Biochemist: The target is a DUF58 domain-containing protein from a Planctomycetota bacterium: MMVAERERELKSLLEEVRRIEVQSKRLVTEMMAGGYSSVFRGSGIEFEEVREYVDGDDPRSVDWNVTARVGRPFVKKFVDERELSMLFLLDLSASMSGGFGCWSARQAAARVCACLGLSAVKNDDKVGLIAFGDDVEKFVPAKKGAAHVLRIIRDCLWLPDAAGKTDLAPPLELALRAVRGRSVLFLVSDFLTSGWAEALSRCALRHDVIAVRLLLPEMTPPERGLVRVRDPESGEVHLVDFGDRQARDAYGSRVAAWRSETDTVLTRLRVDRIDVSIPRTHDPDAIARPISRFFRMREQRGGRR

The starting minibinder is: GNIPGETPEQRRYRIWKRLRFLRKILGFLQEWYQNLLDEGNPDNKDEIEEARERTIQSEKRLLDYIEEAKKM

Structural biologist: Every structure and binding outcome here is computed, and none is measured.

Biochemist: The binder's R12, in helix 1, has no lasting contact with the target. Does binding get worse or better with R12Q?

Structural biologist: Most likely neither, by prediction. Q12 finds no steady partner either, so the position probably lies outside the interface.

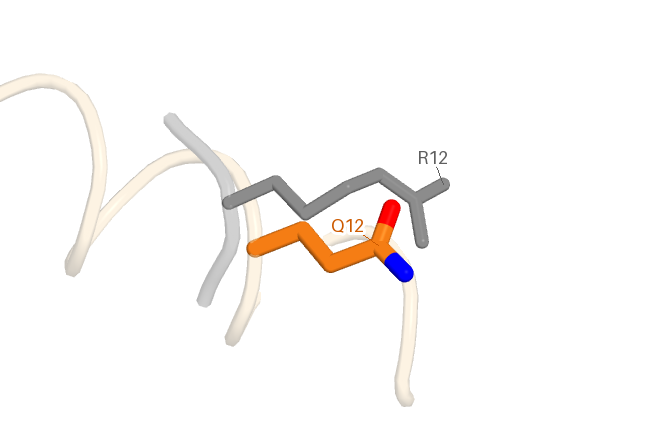
R12Q, with the old side chain gray and the new one orange; target residues, otherwise blue, are too distant to appear. Throughout, dashed lines are the polar contacts of just the one model drawn; some don't hold up in repeat predictions, and the text doesn't count them.

Biochemist: R18 forms a salt bridge with the target's E173, near its like-charged R177. Weaker or stronger with R18N?

Structural biologist: Predicted weaker, and the mutant cannot be placed reliably on the target. Losing the bridge may matter in this parent sequence, or asparagine may suit the helix poorly.

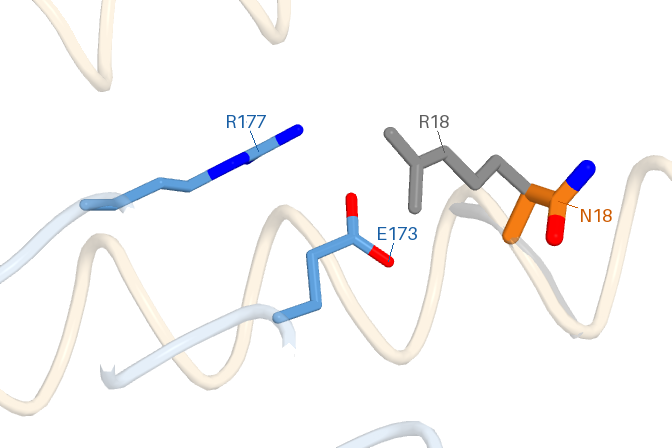
R18N laid onto the parent's pose, with target E173 and R177.

Biochemist: E39 only grazes the target's K143. Any binding penalty from E39N?

Structural biologist: Yes, a predicted penalty, with no dependable bound arrangement. Attraction to the lysine could contribute, but so faint a contact explains little.

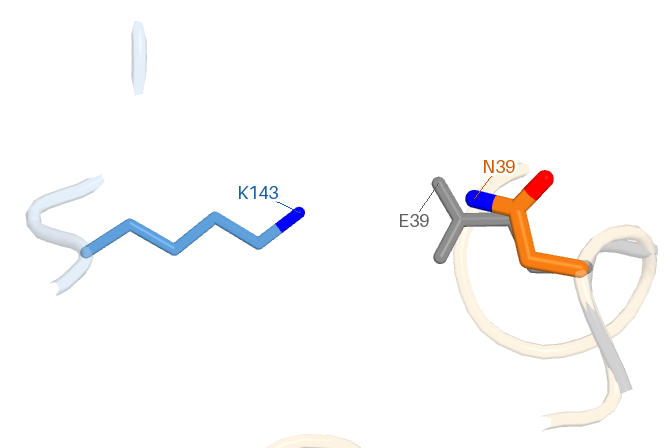
E39N laid onto the parent's pose, with target K143.

Biochemist: F28 rests against the target's V136, K138 and F139. What does F28E do to affinity?

Structural biologist: Reduces it, in the model, and the binder's placement becomes uncertain. A charged carboxylate is probably a poor substitute for a ring covering largely nonpolar surface.

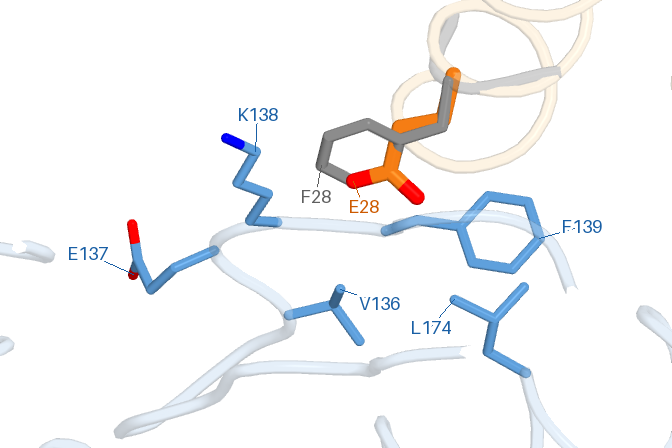
F28E laid onto the parent's pose, with target V136, K138 and F139.

Biochemist: I25 sits against the target's L174. Is binding worse or better with I25V?

Structural biologist: Far better, the prediction says. V25 still meets L174, while the binder's R20 settles against target D135, K24 bridges to target E137, and R54 hydrogen-bonds to the backbone of target R177. The smaller side chain may let the binder seat more closely. This mutant becomes the parent sequence.

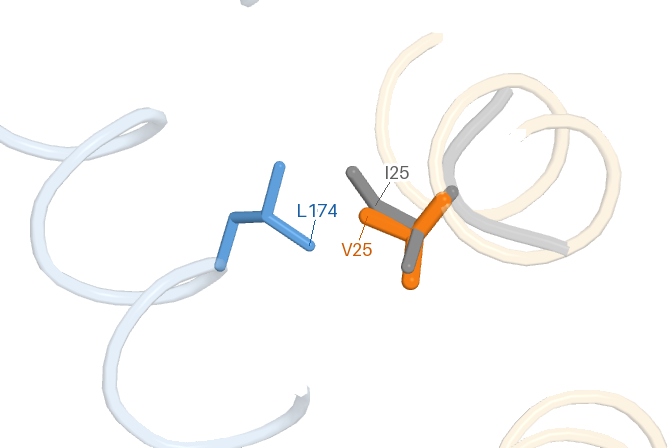
I25V beside target L174.

Biochemist: F21 lies on the target's P170 and E173. Weaker or stronger: the binder with F21R?

Structural biologist: Far weaker, as computed, with no trustworthy pose. Although arginine could in principle pair with E173, this spot seems to need the ring's broad nonpolar face.

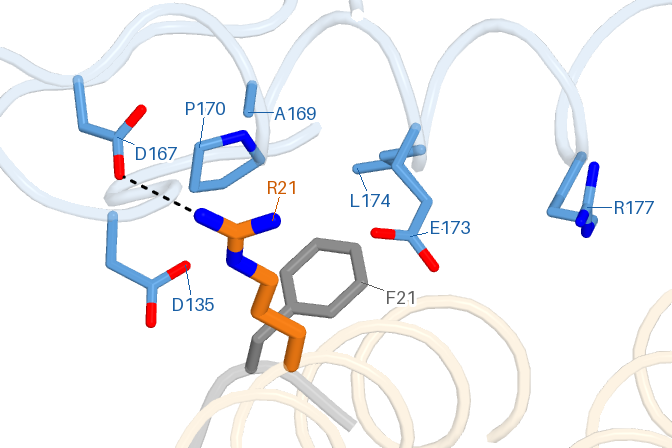
F21R among target residues including P170, E173, L174 and R177.

Biochemist: K24 hydrogen-bonds to the target's V136 backbone and pairs with its E137. Any penalty from K24Q?

Structural biologist: Yes, a large predicted one, and no clear binding mode remains. Glutamine can donate hydrogen bonds, but it is shorter and neutral, so lysine's reach and charge probably matter.

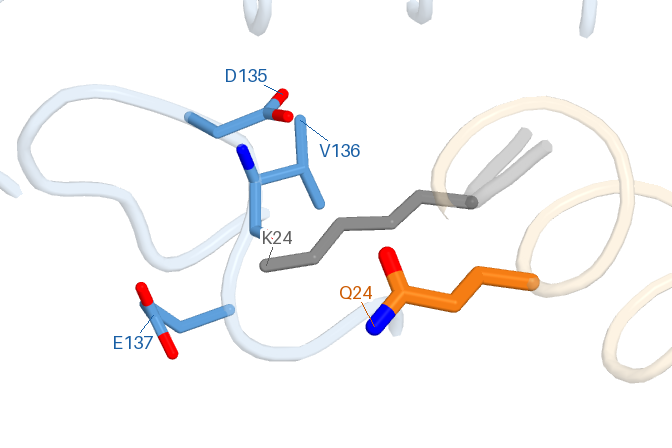
K24Q with target D135, V136 and E137.

Biochemist: In helix 2, R61 presses against the target's R177, another positive charge. What does R61D do to affinity?

Structural biologist: Raises it, by prediction. D61 makes a salt bridge with R177, apparently turning repulsion into attraction. The edit joins I25V in the parent sequence.

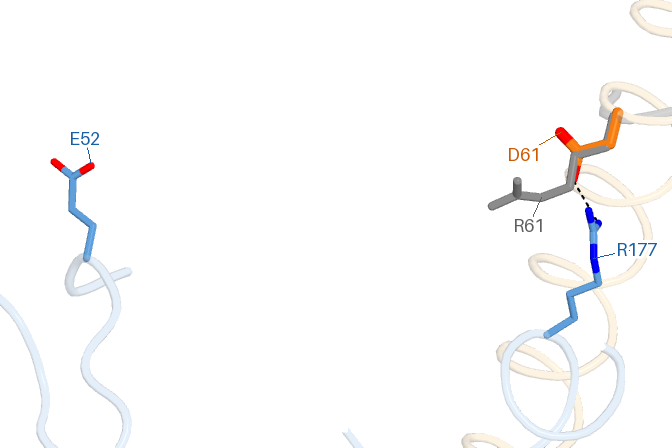
R61D with target E52 and R177.

Biochemist: R18 still pairs with the target's E173, near its R177. Does binding get worse or better with R18Q?

Structural biologist: Neither, as modelled. Q18 has no steady partner and R54 loses its backbone hydrogen bond, while F21 gains contact with target L174. The bridge looks dispensable here. The contrast with R18N could reflect glutamine's greater liking for helices or the changed parent sequence. R18 stays.

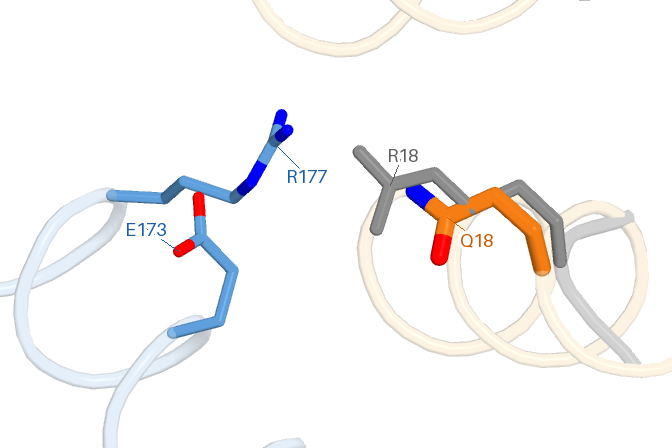
R18Q with target E173 and R177.

Biochemist: L29, in helix 1, touches the target's A178. Weaker or stronger with L29W?

Structural biologist: Neither is expected. W29 also reaches the target's F139 and P141, but the binder's W32 trades F139 for target K143 and H148, among other shifts. The extra bulk may mostly redistribute contact. L29 stays.

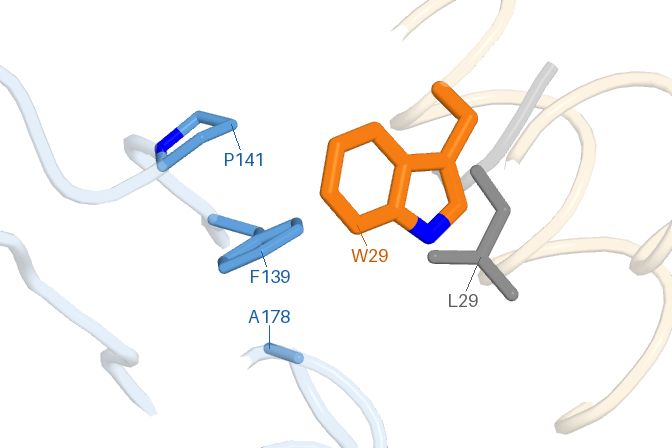
L29W with target F139, P141 and A178.

Biochemist: K17, in helix 1, forms a salt bridge with D167 in a target loop. Any binding penalty from K17G?

Structural biologist: Yes, a heavy one in the prediction. G17 makes no lasting contact, and the binder's R20 loses its bridges to target D134 and D135, though K24 picks up D135. The missing charge is a likely cause, perhaps compounded by glycine loosening the helix.

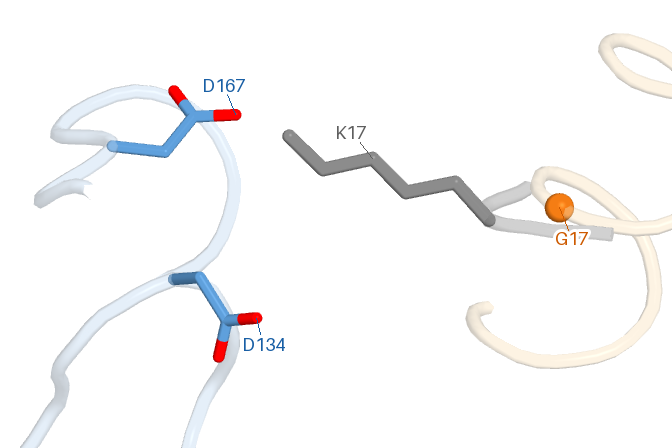
K17G with target D134 and D167.

Biochemist: And what does K17H, replacing that same partner of D167, do to affinity?

Structural biologist: Sharply reduces the computed affinity. H17 only brushes the target's D134 and D167, and R20 loses some contact with its D135. Histidine is shorter and mostly neutral, so both mutants suggest a need for a long, positive side chain.

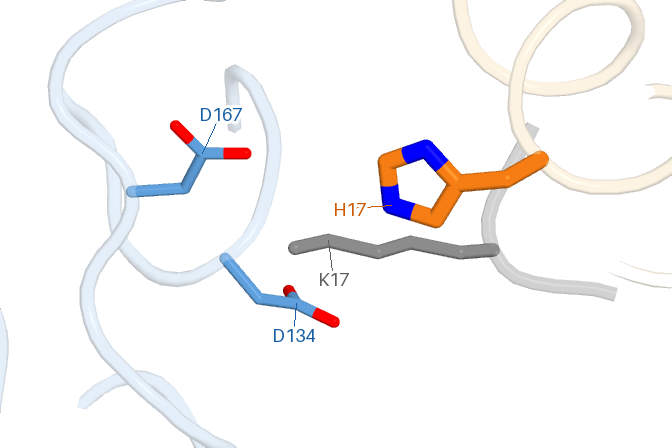
K17H with target D134 and D167.

Biochemist: L22, also in helix 1, just skims the target's R177. Is binding worse or better with L22R?

Structural biologist: Far worse, by prediction. R22 puts a positive charge beside R177, so repulsion is a plausible reason. Elsewhere, F21 gains target L174 and W32 loses target F139.

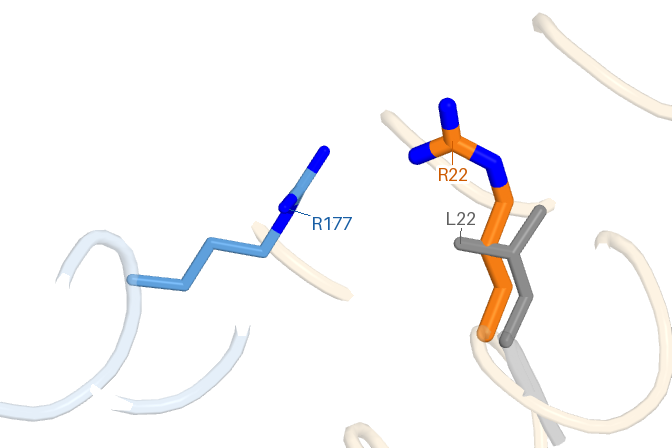
L22R beside target R177.

Biochemist: E50, in helix 2, lies along the target's R180 and forms a salt bridge with it. Weaker or stronger with E50Y?

Structural biologist: Predicted stronger. Y50 spreads across the target's A178, V179 and R180 and hydrogen-bonds to the V179 backbone. That broader fit seems to outweigh the lost bridge. The parent sequence takes on this edit.

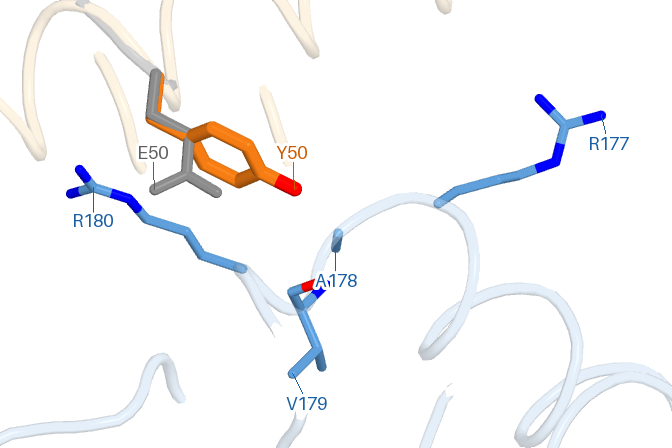
E50Y with target R177, A178, V179 and R180.

Biochemist: D46, a turn earlier, has only glancing contact with the target's R180. Any penalty from D46R?

Structural biologist: None predicted, and no bonus either. R46 sits near the like-charged R180, but at the interface's edge the side chains can probably avoid each other. D46 stays.

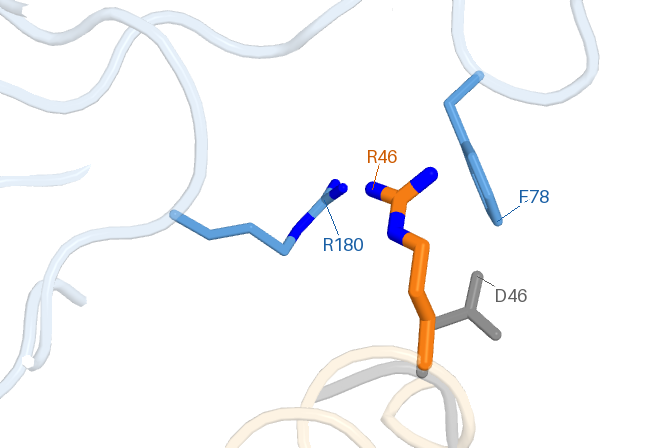
D46R with target F78 and R180.

Biochemist: Y50 covers the target's A178 through R180 and bonds to its V179 backbone. What does Y50W do to affinity?

Structural biologist: Leaves it about the same, in the model. W50 rests on V179 and R180 and hydrogen-bonds to the A178 backbone instead. Either ring appears to serve, and Y50 stays.

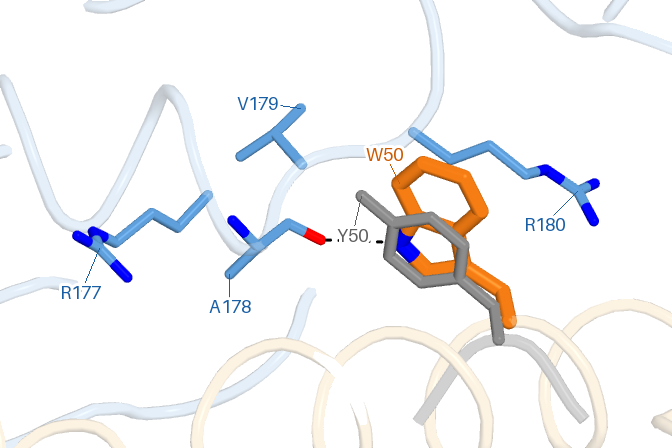
Y50W with target R177, A178, V179 and R180.

Biochemist: Which design ranks best overall?

Structural biologist: The one carrying I25V, E50Y and R61D, with a confidently modelled interface and far better predicted binding than the start: GNIPGETPEQRRYRIWKRLRFLRKVLGFLQEWYQNLLDEGNPDNKDEIEYARERTIQSEKDLLDYIEEAKKM

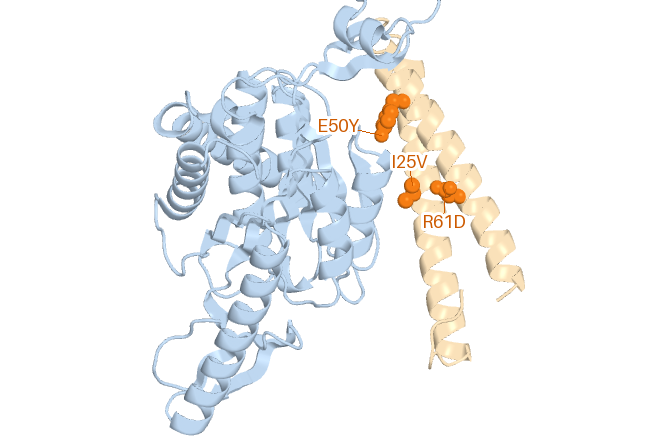
The final complex, with the target pale blue, the binder pale orange and the side chains changed by I25V, E50Y and R61D as orange spheres.

Biochemist: So what does this target want from a binder?

Structural biologist: The predictions favor a nonpolar stripe on helix 1: F21 over the target's P170 to R177 helical stretch, a compact valine at 25 against its L174, and F28 along its V136 to F139. Beside that stripe they favor long, positive side chains, with K17 reaching target D167 and K24 reaching target E137. The binder's R20 and W32 also contact the target, though no edit tests them directly.

On helix 2, they favor an acid at 61 facing target R177, and at 50 an aromatic ring that can hydrogen-bond to the target's backbone. Avoid charges at binder positions 21 and 28, stripping the charge from 17 or 24, and arginine at 22 or 61 beside the target's R177. Asparagine at 18 or 39 is also disfavored, at least in the starting sequence, and extra bulk at 29 brings no predicted gain.